# Fitting an antibody to ferrous iron transport protein A

This site on ferrous iron transport protein A, from Gammaproteobacteria, poses a problem of mixed chemistry. Hydrophobic side chains from a helix and a strand lie between basic residues on the helix and acidic ones in a loop, so a binder has to cover a greasy surface without leaving polar groups stranded.

Target sequence: MNPTLWSLKAGDRCEILGYDDALAEKYRIRLMEFGFHVGECVTCLQSPAFGAPKVYQVSNTIYSLDDEVATHVLVRTGSLRE

Starting antibody Fv: VH: QVQLQESGPGLVKPSETLSLTCTVSGFIVKDQDWHWVRQAPGKGLEWLGVIFPMRILNYNTPFTSRLTISVDTSKNQFSLKLSSVTAADTAVYYCAREDDGAIDHWGQGTLVTVSS VL: EIVLTQSPDFQSVTPKEKVTITCRASQSVSSRLHWYQQKPDQSPKLLIKHASESVSGIPSRFSGSGSGTDFTLTINSLEAEDAATYYCQQSYNLPYTFGQGTKLEIK

Backbone model:
Amino acid sequence: MNPTLWSLKAGDRCEILGYDDALAEKYRIRLMEFGFHVGECVTCLQSPAFGAPKVYQVSNTIYSLDDEVATHVLVRTGSLRE
Amino acid sequence: QVQLQESGPGLVKPSETLSLTCTVSGFIVKDQDWHWVRQAPGKGLEWLGVIFPMRILNYNTPFTSRLTISVDTSKNQFSLKLSSVTAADTAVYYCAREDDGAIDHWGQGTLVTVSS
Amino acid sequence: EIVLTQSPDFQSVTPKEKVTITCRASQSVSSRLHWYQQKPDQSPKLLIKHASESVSGIPSRFSGSGSGTDFTLTINSLEAEDAATYYCQQSYNLPYTFGQGTKLEIK
Repeated sequence: MNPTLWSLKAGDRCEILGYDDALAEKYRIRLMEFGFHVGECVTCLQSPAFGAPKVYQVSNTIYSLDDEVATHVLVRTGSLRE
Repeated sequence: QVQLQESGPGLVKPSETLSLTCTVSGFIVKDQDWHWVRQAPGKGLEWLGVIFPMRILNYNTPFTSRLTISVDTSKNQFSLKLSSVTAADTAVYYCAREDDGAIDHWGQGTLVTVSS
Repeated sequence: EIVLTQSPDFQSVTPKEKVTITCRASQSVSSRLHWYQQKPDQSPKLLIKHASESVSGIPSRFSGSGSGTDFTLTINSLEAEDAATYYCQQSYNLPYTFGQGTKLEIK
């Protein structure tokens, strides 16, 4: 089972692998428009406590995503390429 | 046909939280890109932040620690909270809707004064 | 953050003349630039979207041009009702930014 964007801690980086089947296509398309497409590098900037939304940087833009979104974005960690 | 209407207290004390609500008609609030923009008296427009569908957020850098934008789908509303206000936060606050980058609908604006 | 710089800050103009207002971006915004009109004590109103696209209900005397870093709003034959402050705004990157505004007055 692949890690997700939600599994990142502050300072972690990852590469987007795709999306699970639970995320509706229209929301997947919007995330890709924001820059969350396959092969893209994403950095977790903040991981607040108690399930609060995490802060991510992608393509020089910062977004806050909660677990209802970020658990559906599949990633590869430990391969830190730029 | 489409209307955005800001509401909330017009006077807020320093150090307290400014709280505004935008009531939306003509769109379903959860499906659109909603913005807050403000304008200090005699000054230009200042973009504060946006909430996208699925509660995806972006806040302008100076406001990241003080600003909260949220949606209430049951009331077809979205809201602004700005904590720890000072006189510099005195402004007309606009709620607004974006379509593909362009802000094509604006509320009428509401003046919020921060004063003792 | 992308800075938008408008020129001029202020212009006093004669009715029926052509008016141009410029907006310069600190980096390319492609065609993701929009123009707004704000009359005193009113909300901004969208005039031109995506650099040059017309907006329903806006008089045809308003037009826009440019791409990348240099953009122009043109009013072909100014009317008295066009006295207002004009803003450009980019949507290429978040945070969105506005130009500082250009105030037009009628002579």

All structures and outcomes here are computed, so treat them as plausible estimates that no experiment has checked. HC and LC mark the antibody's heavy and light chains, and numbering runs sequentially along each chain.

At the start, CDR-H2 supplies most of the interface. HC F52, M54 and I56 make hydrophobic contacts, HC L57 and N58 hydrogen-bond to the target's strand, and HC R55 reaches the acidic loop. Elsewhere, HC D33 pairs with target R30, and LC L94 rests on target T61 and Y63. Each step is built on and compared with the best design so far, called the reference.

## Step 1: HC R55V

HC R55V is predicted to impair binding severely. Arginine forms salt bridges with target D66 and E68, which a short, neutral valine cannot do. That loss may be why the variant has no reliable placement on the target. The starting design remains the reference.

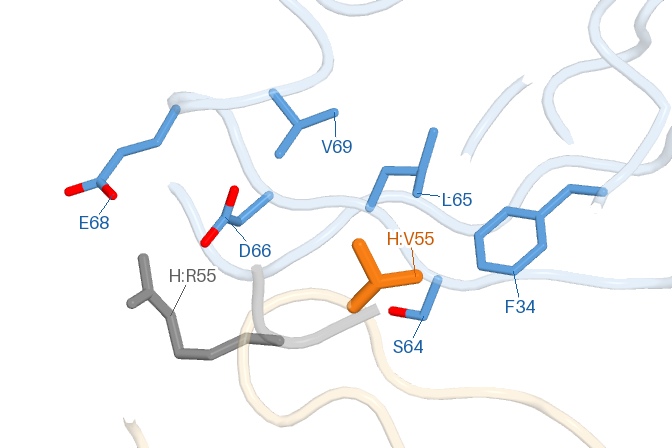
HC R55V near target D66, E68 and V69, with the old side chain gray, the new one orange and target residues blue. Each close-up shows one of several predicted models, with close polar atoms joined by dashes; some don't hold up in repeat predictions, and the text doesn't count them.

## Step 2: HC D31Y and I56N

With HC D31Y and I56N, computed binding falls sharply. HC D31 only grazes target K26, whereas HC I56 nestles against target F34, Y63 and L65. A polar amide in that hydrophobic patch is the likelier culprit, but the replacements come together and the new geometry is uncertain.

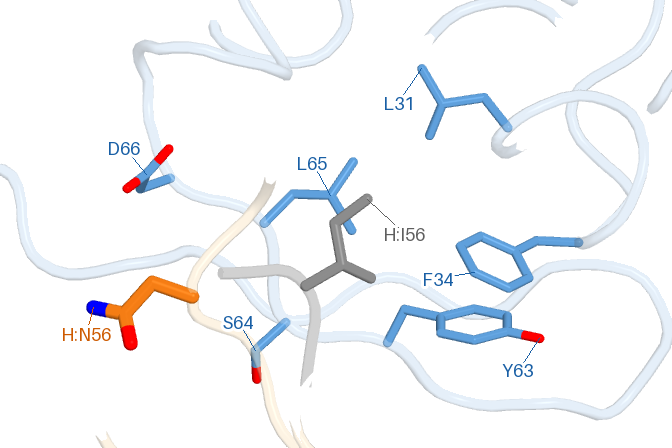
HC I56N, overlaid on the earlier design's pose, among target L31, F34, Y63 and L65.

## Step 3: HC N58Y

HC N58Y scores far below the reference. Asparagine hydrogen-bonds to the backbone of target I62, and a bulky tyrosine probably cannot reproduce that close approach. No dependable complex emerges.

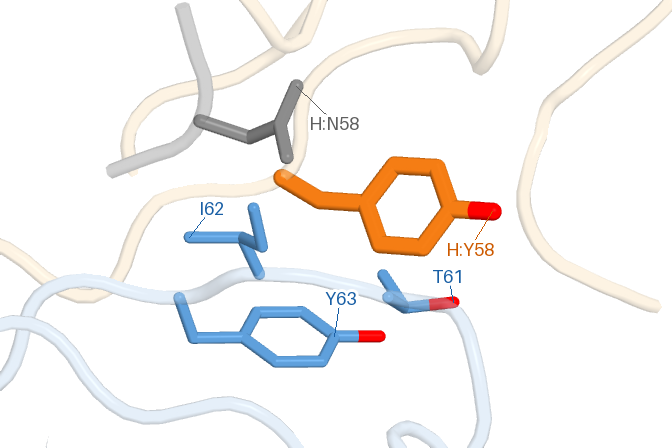
HC N58Y beside target T61, I62 and Y63.

## Step 4: HC P53M, R55Y and L57F

Together, HC P53M, R55Y and L57F are predicted to improve binding, and all three enter the reference. Where proline only brushes the helix, HC M53 lies against target K26, Y27 and R30. HC Y55 gives up the salt bridges, instead contacting target Y27, D66, E68 and V69 and making a main-chain hydrogen bond with D66. HC F57 keeps the backbone bond and packing with target S64 and also reaches target P53.

Nearby, HC D31 gains a salt bridge to target K26, while HC M54 loses touch with target Y27 and V69. Broader packing plausibly outweighs the losses, though no single replacement can take the credit.

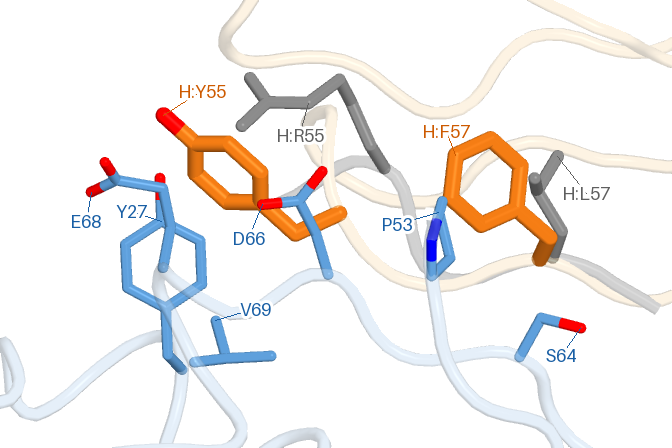
HC R55Y and L57F with target Y27, P53, S64, D66, E68 and V69.

## Step 5: HC Y55R, HC F57L and LC S30G

The combination of HC Y55R, HC F57L and LC S30G is predicted to be very harmful. It removes the rings that cover target Y27, V69 and P53, and the antibody's position becomes uncertain. LC S30 has no stable target contact, so suspicion falls on the two reversions.

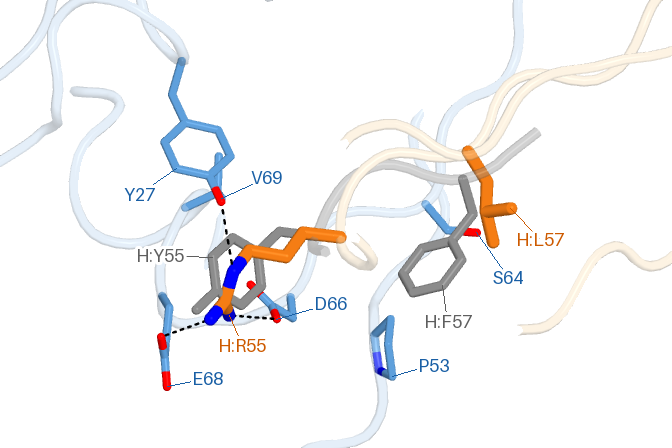
HC Y55R and F57L near target Y27, P53, S64 and D66.

## Step 6: HC Y55R and F57L

HC Y55R and F57L, with the light chain untouched, also send computed binding far down, again without a trustworthy complex. LC S30G is therefore unnecessary for the drop. This variant is simply the start plus HC M53, which suggests that the gain in step 4 needs at least one of the aromatic rings. Both stay.

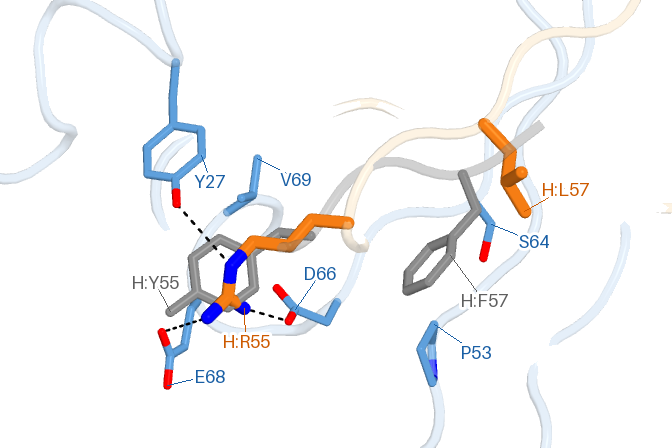
HC Y55R and F57L with target Y27, P53, S64, D66, E68 and V69.

## Step 7: HC K30R and LC S31D

Computed binding goes up with HC K30R and LC S31D, and both are carried forward. HC R30 just brushes target Y27, where lysine has no lasting contact. Neither serine nor aspartate at LC 31 steadily touches the target. These contacts do not explain the gain.

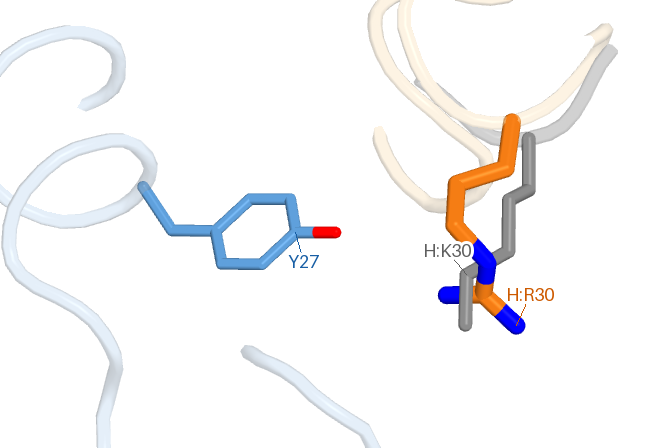
HC K30R beside target Y27.

## Step 8: HC F57R

HC F57R is predicted to be harmless but brings no advantage, so the reference keeps phenylalanine. Arginine preserves the backbone bond and packing with target S64, and swaps contact with target P53 for a salt bridge to target D66. The exchange appears roughly even.

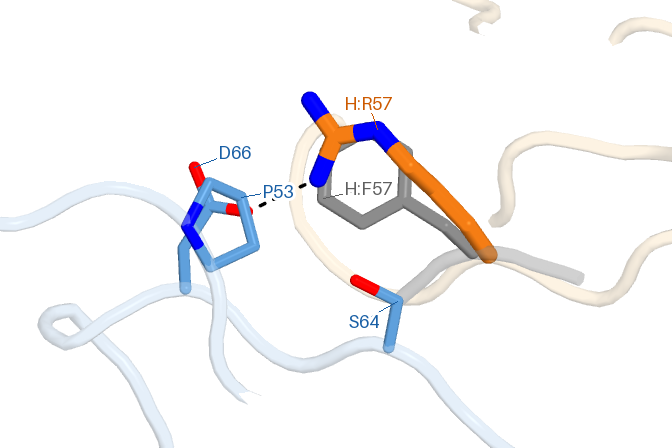
HC F57R with target P53, S64 and D66.

## Step 9: HC Y55K and N58V

Pairing HC Y55K with N58V is predicted to impair binding greatly. Lysine might seem suited to target D66 and E68, but it lacks tyrosine's broad face, and valine's side chain cannot hydrogen-bond to target I62. Either loss could matter, and there is no credible structure to inspect.

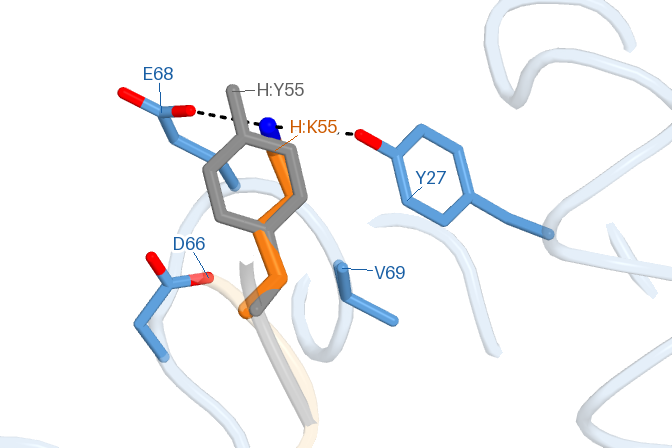
HC Y55K among target Y27, D66, E68 and V69.

## Step 10: HC D33E and N58L

The variant with HC D33E and N58L scores far below the reference, with no settled binding mode. Glutamate retains the charge that pairs with target R30, though its extra length may misplace it. Leucine is close to asparagine in size but lacks the amide that bonds to target I62. Their effects cannot be separated.

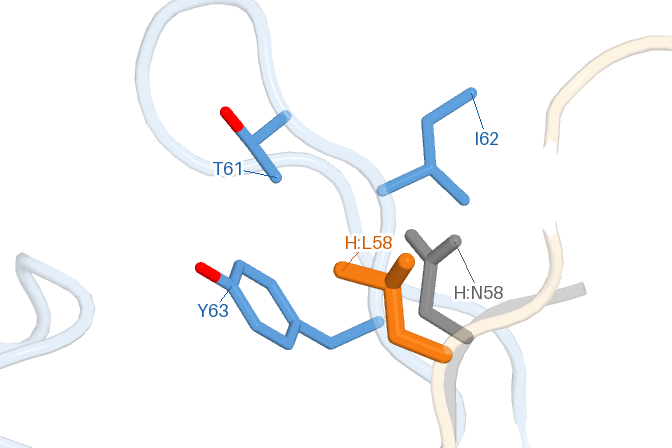
HC N58L beside target T61, I62 and Y63.

## Step 11: HC M53L

HC M53L is predicted to be helpful and joins the reference. Leucine keeps methionine's packing against target Y27 and R30 but drops the contact with target K26. A branched, less flexible side chain may cost less to fix against the helix, which would explain a gain despite the smaller footprint.

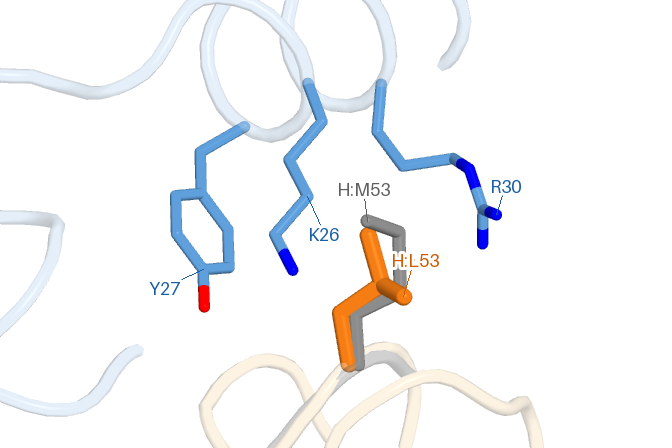
HC M53L with target K26, Y27 and R30.

## Step 12: HC N58Q

With HC N58Q, computed binding goes down steeply. Glutamine still hydrogen-bonds to the backbone of target I62, but LC L94 loses its contact with target T61. Perhaps the extra methylene preserves the bond only by displacing the neighbouring interface. Asparagine stays.

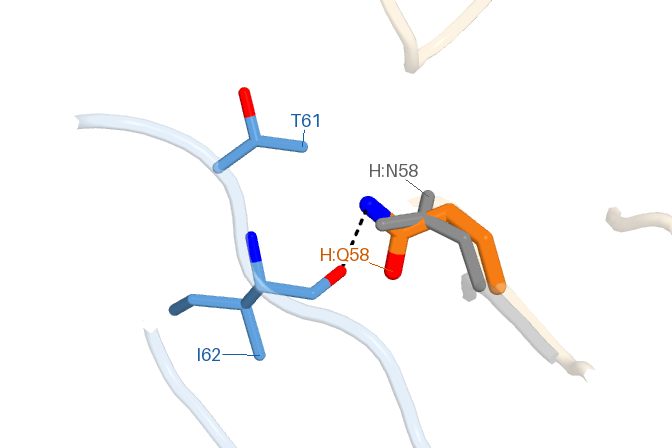
HC N58Q beside target T61 and I62.

## Step 13: HC L53W and F57N

HC L53W and F57N are jointly predicted to be very harmful. Tryptophan may crowd target Y27 and R30 where leucine fits, while asparagine offers target P53 much less surface than phenylalanine does. Both readings are tentative, since the variant cannot be placed reliably.

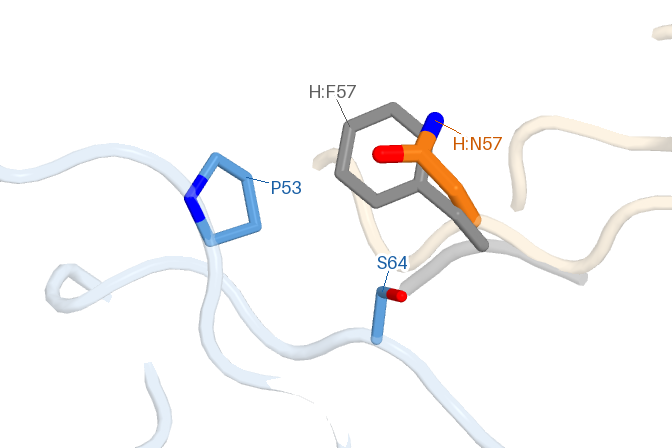
HC F57N, overlaid on the earlier design's pose, near target P53 and S64.

## Step 14: HC I56S, F57Y and N58R

Computed binding drops heavily with HC I56S, F57Y and N58R, leaving the complex ill defined. In the reference, HC I56 now sits against target L31, F34 and L65, a patch that serine is probably too small and polar to fill. Arginine also replaces the short amide bonded to target I62. Adding a hydroxyl near target P53 looks milder, but its own effect is unknown.

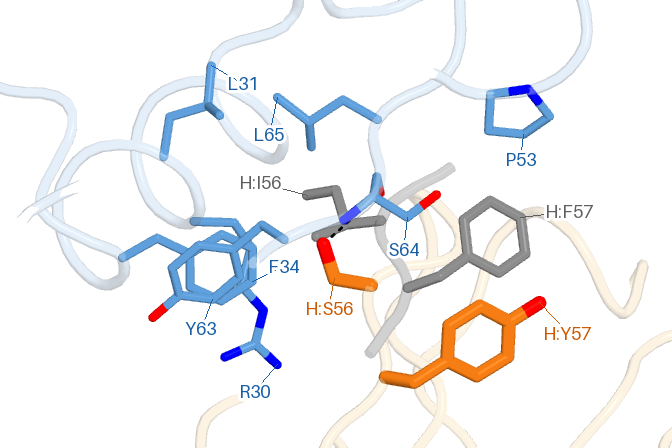
HC I56S and F57Y with target L31, F34, P53, S64 and L65.

## Step 15: HC L53H and Y55K

HC L53H with Y55K scores far below the reference. Both original side chains lean on target Y27, and the more polar pair presumably covers that ring poorly. The predicted geometry is too uncertain to confirm this.

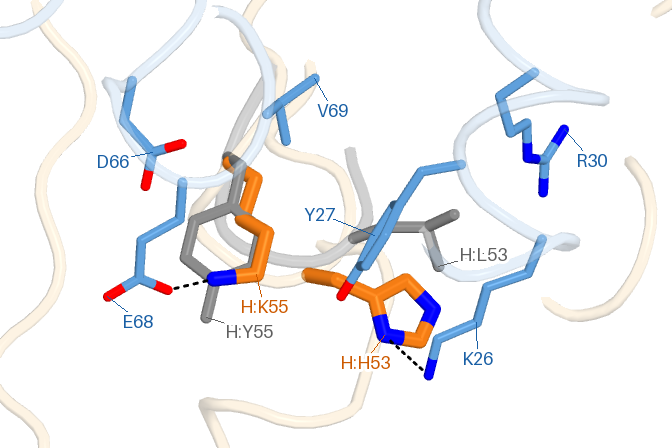
HC L53H and Y55K near target Y27, R30, D66 and E68.

## Step 16: HC L53Y and N58Y

Introducing HC L53Y and N58Y is predicted to impair binding badly, and no convincing arrangement appears. HC N58Y, which removes the amide bonded to target I62, is damaging alone in step 3 and could suffice here. We therefore learn little about tyrosine against target Y27 and R30.

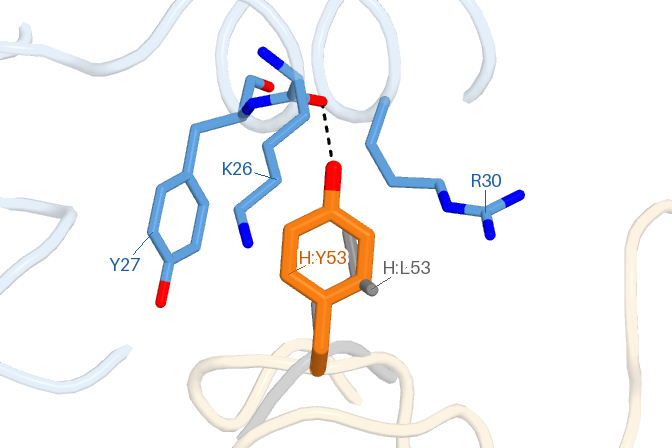
HC L53Y with target K26, Y27 and R30.

## The resulting design

The best design is the reference from step 11, whose predicted binding is far above the start's and whose interface is modelled with confidence. It carries HC K30R, P53L, R55Y and L57F, plus LC S31D.

Final sequence: VH: QVQLQESGPGLVKPSETLSLTCTVSGFIVRDQDWHWVRQAPGKGLEWLGVIFLMYIFNYNTPFTSRLTISVDTSKNQFSLKLSSVTAADTAVYYCAREDDGAIDHWGQGTLVTVSS VL: EIVLTQSPDFQSVTPKEKVTITCRASQSVSDRLHWYQQKPDQSPKLLIKHASESVSGIPSRFSGSGSGTDFTLTINSLEAEDAATYYCQQSYNLPYTFGQGTKLEIK

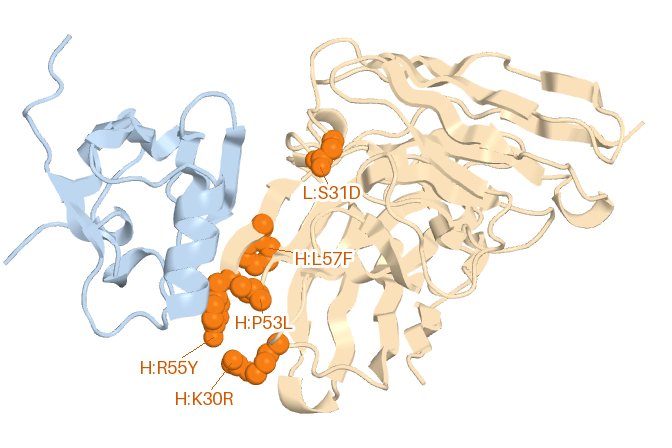
The final complex, with the target pale blue, the binder pale orange and side chains that differ from the start as orange spheres.

## What this target wants

The predictions favor a CDR-H2 that hydrogen-bonds to the target's backbone at I62, S64 and D66 while covering the surface alongside. That means leucine at HC 53 against the helix, tyrosine at HC 55 between target Y27 and the acidic loop, and probably a hydrophobe like isoleucine at HC 56. HC 57 has some latitude, with phenylalanine and arginine faring alike. HC 58 looks strict, since even glutamine is a poor substitute for asparagine.

Around this core, the modelled interface pairs HC D31 and D33 with target K26 and R30, and sets HC F52 on target F34 and LC L94 on target T61 and Y63, although none is tested alone. The predictions argue against enlarging HC 58 or putting valine at HC 55. Less directly, from combined replacements, they discourage small polar residues at HC 56 and trading the HC 55 ring for a positive charge merely because acids lie nearby.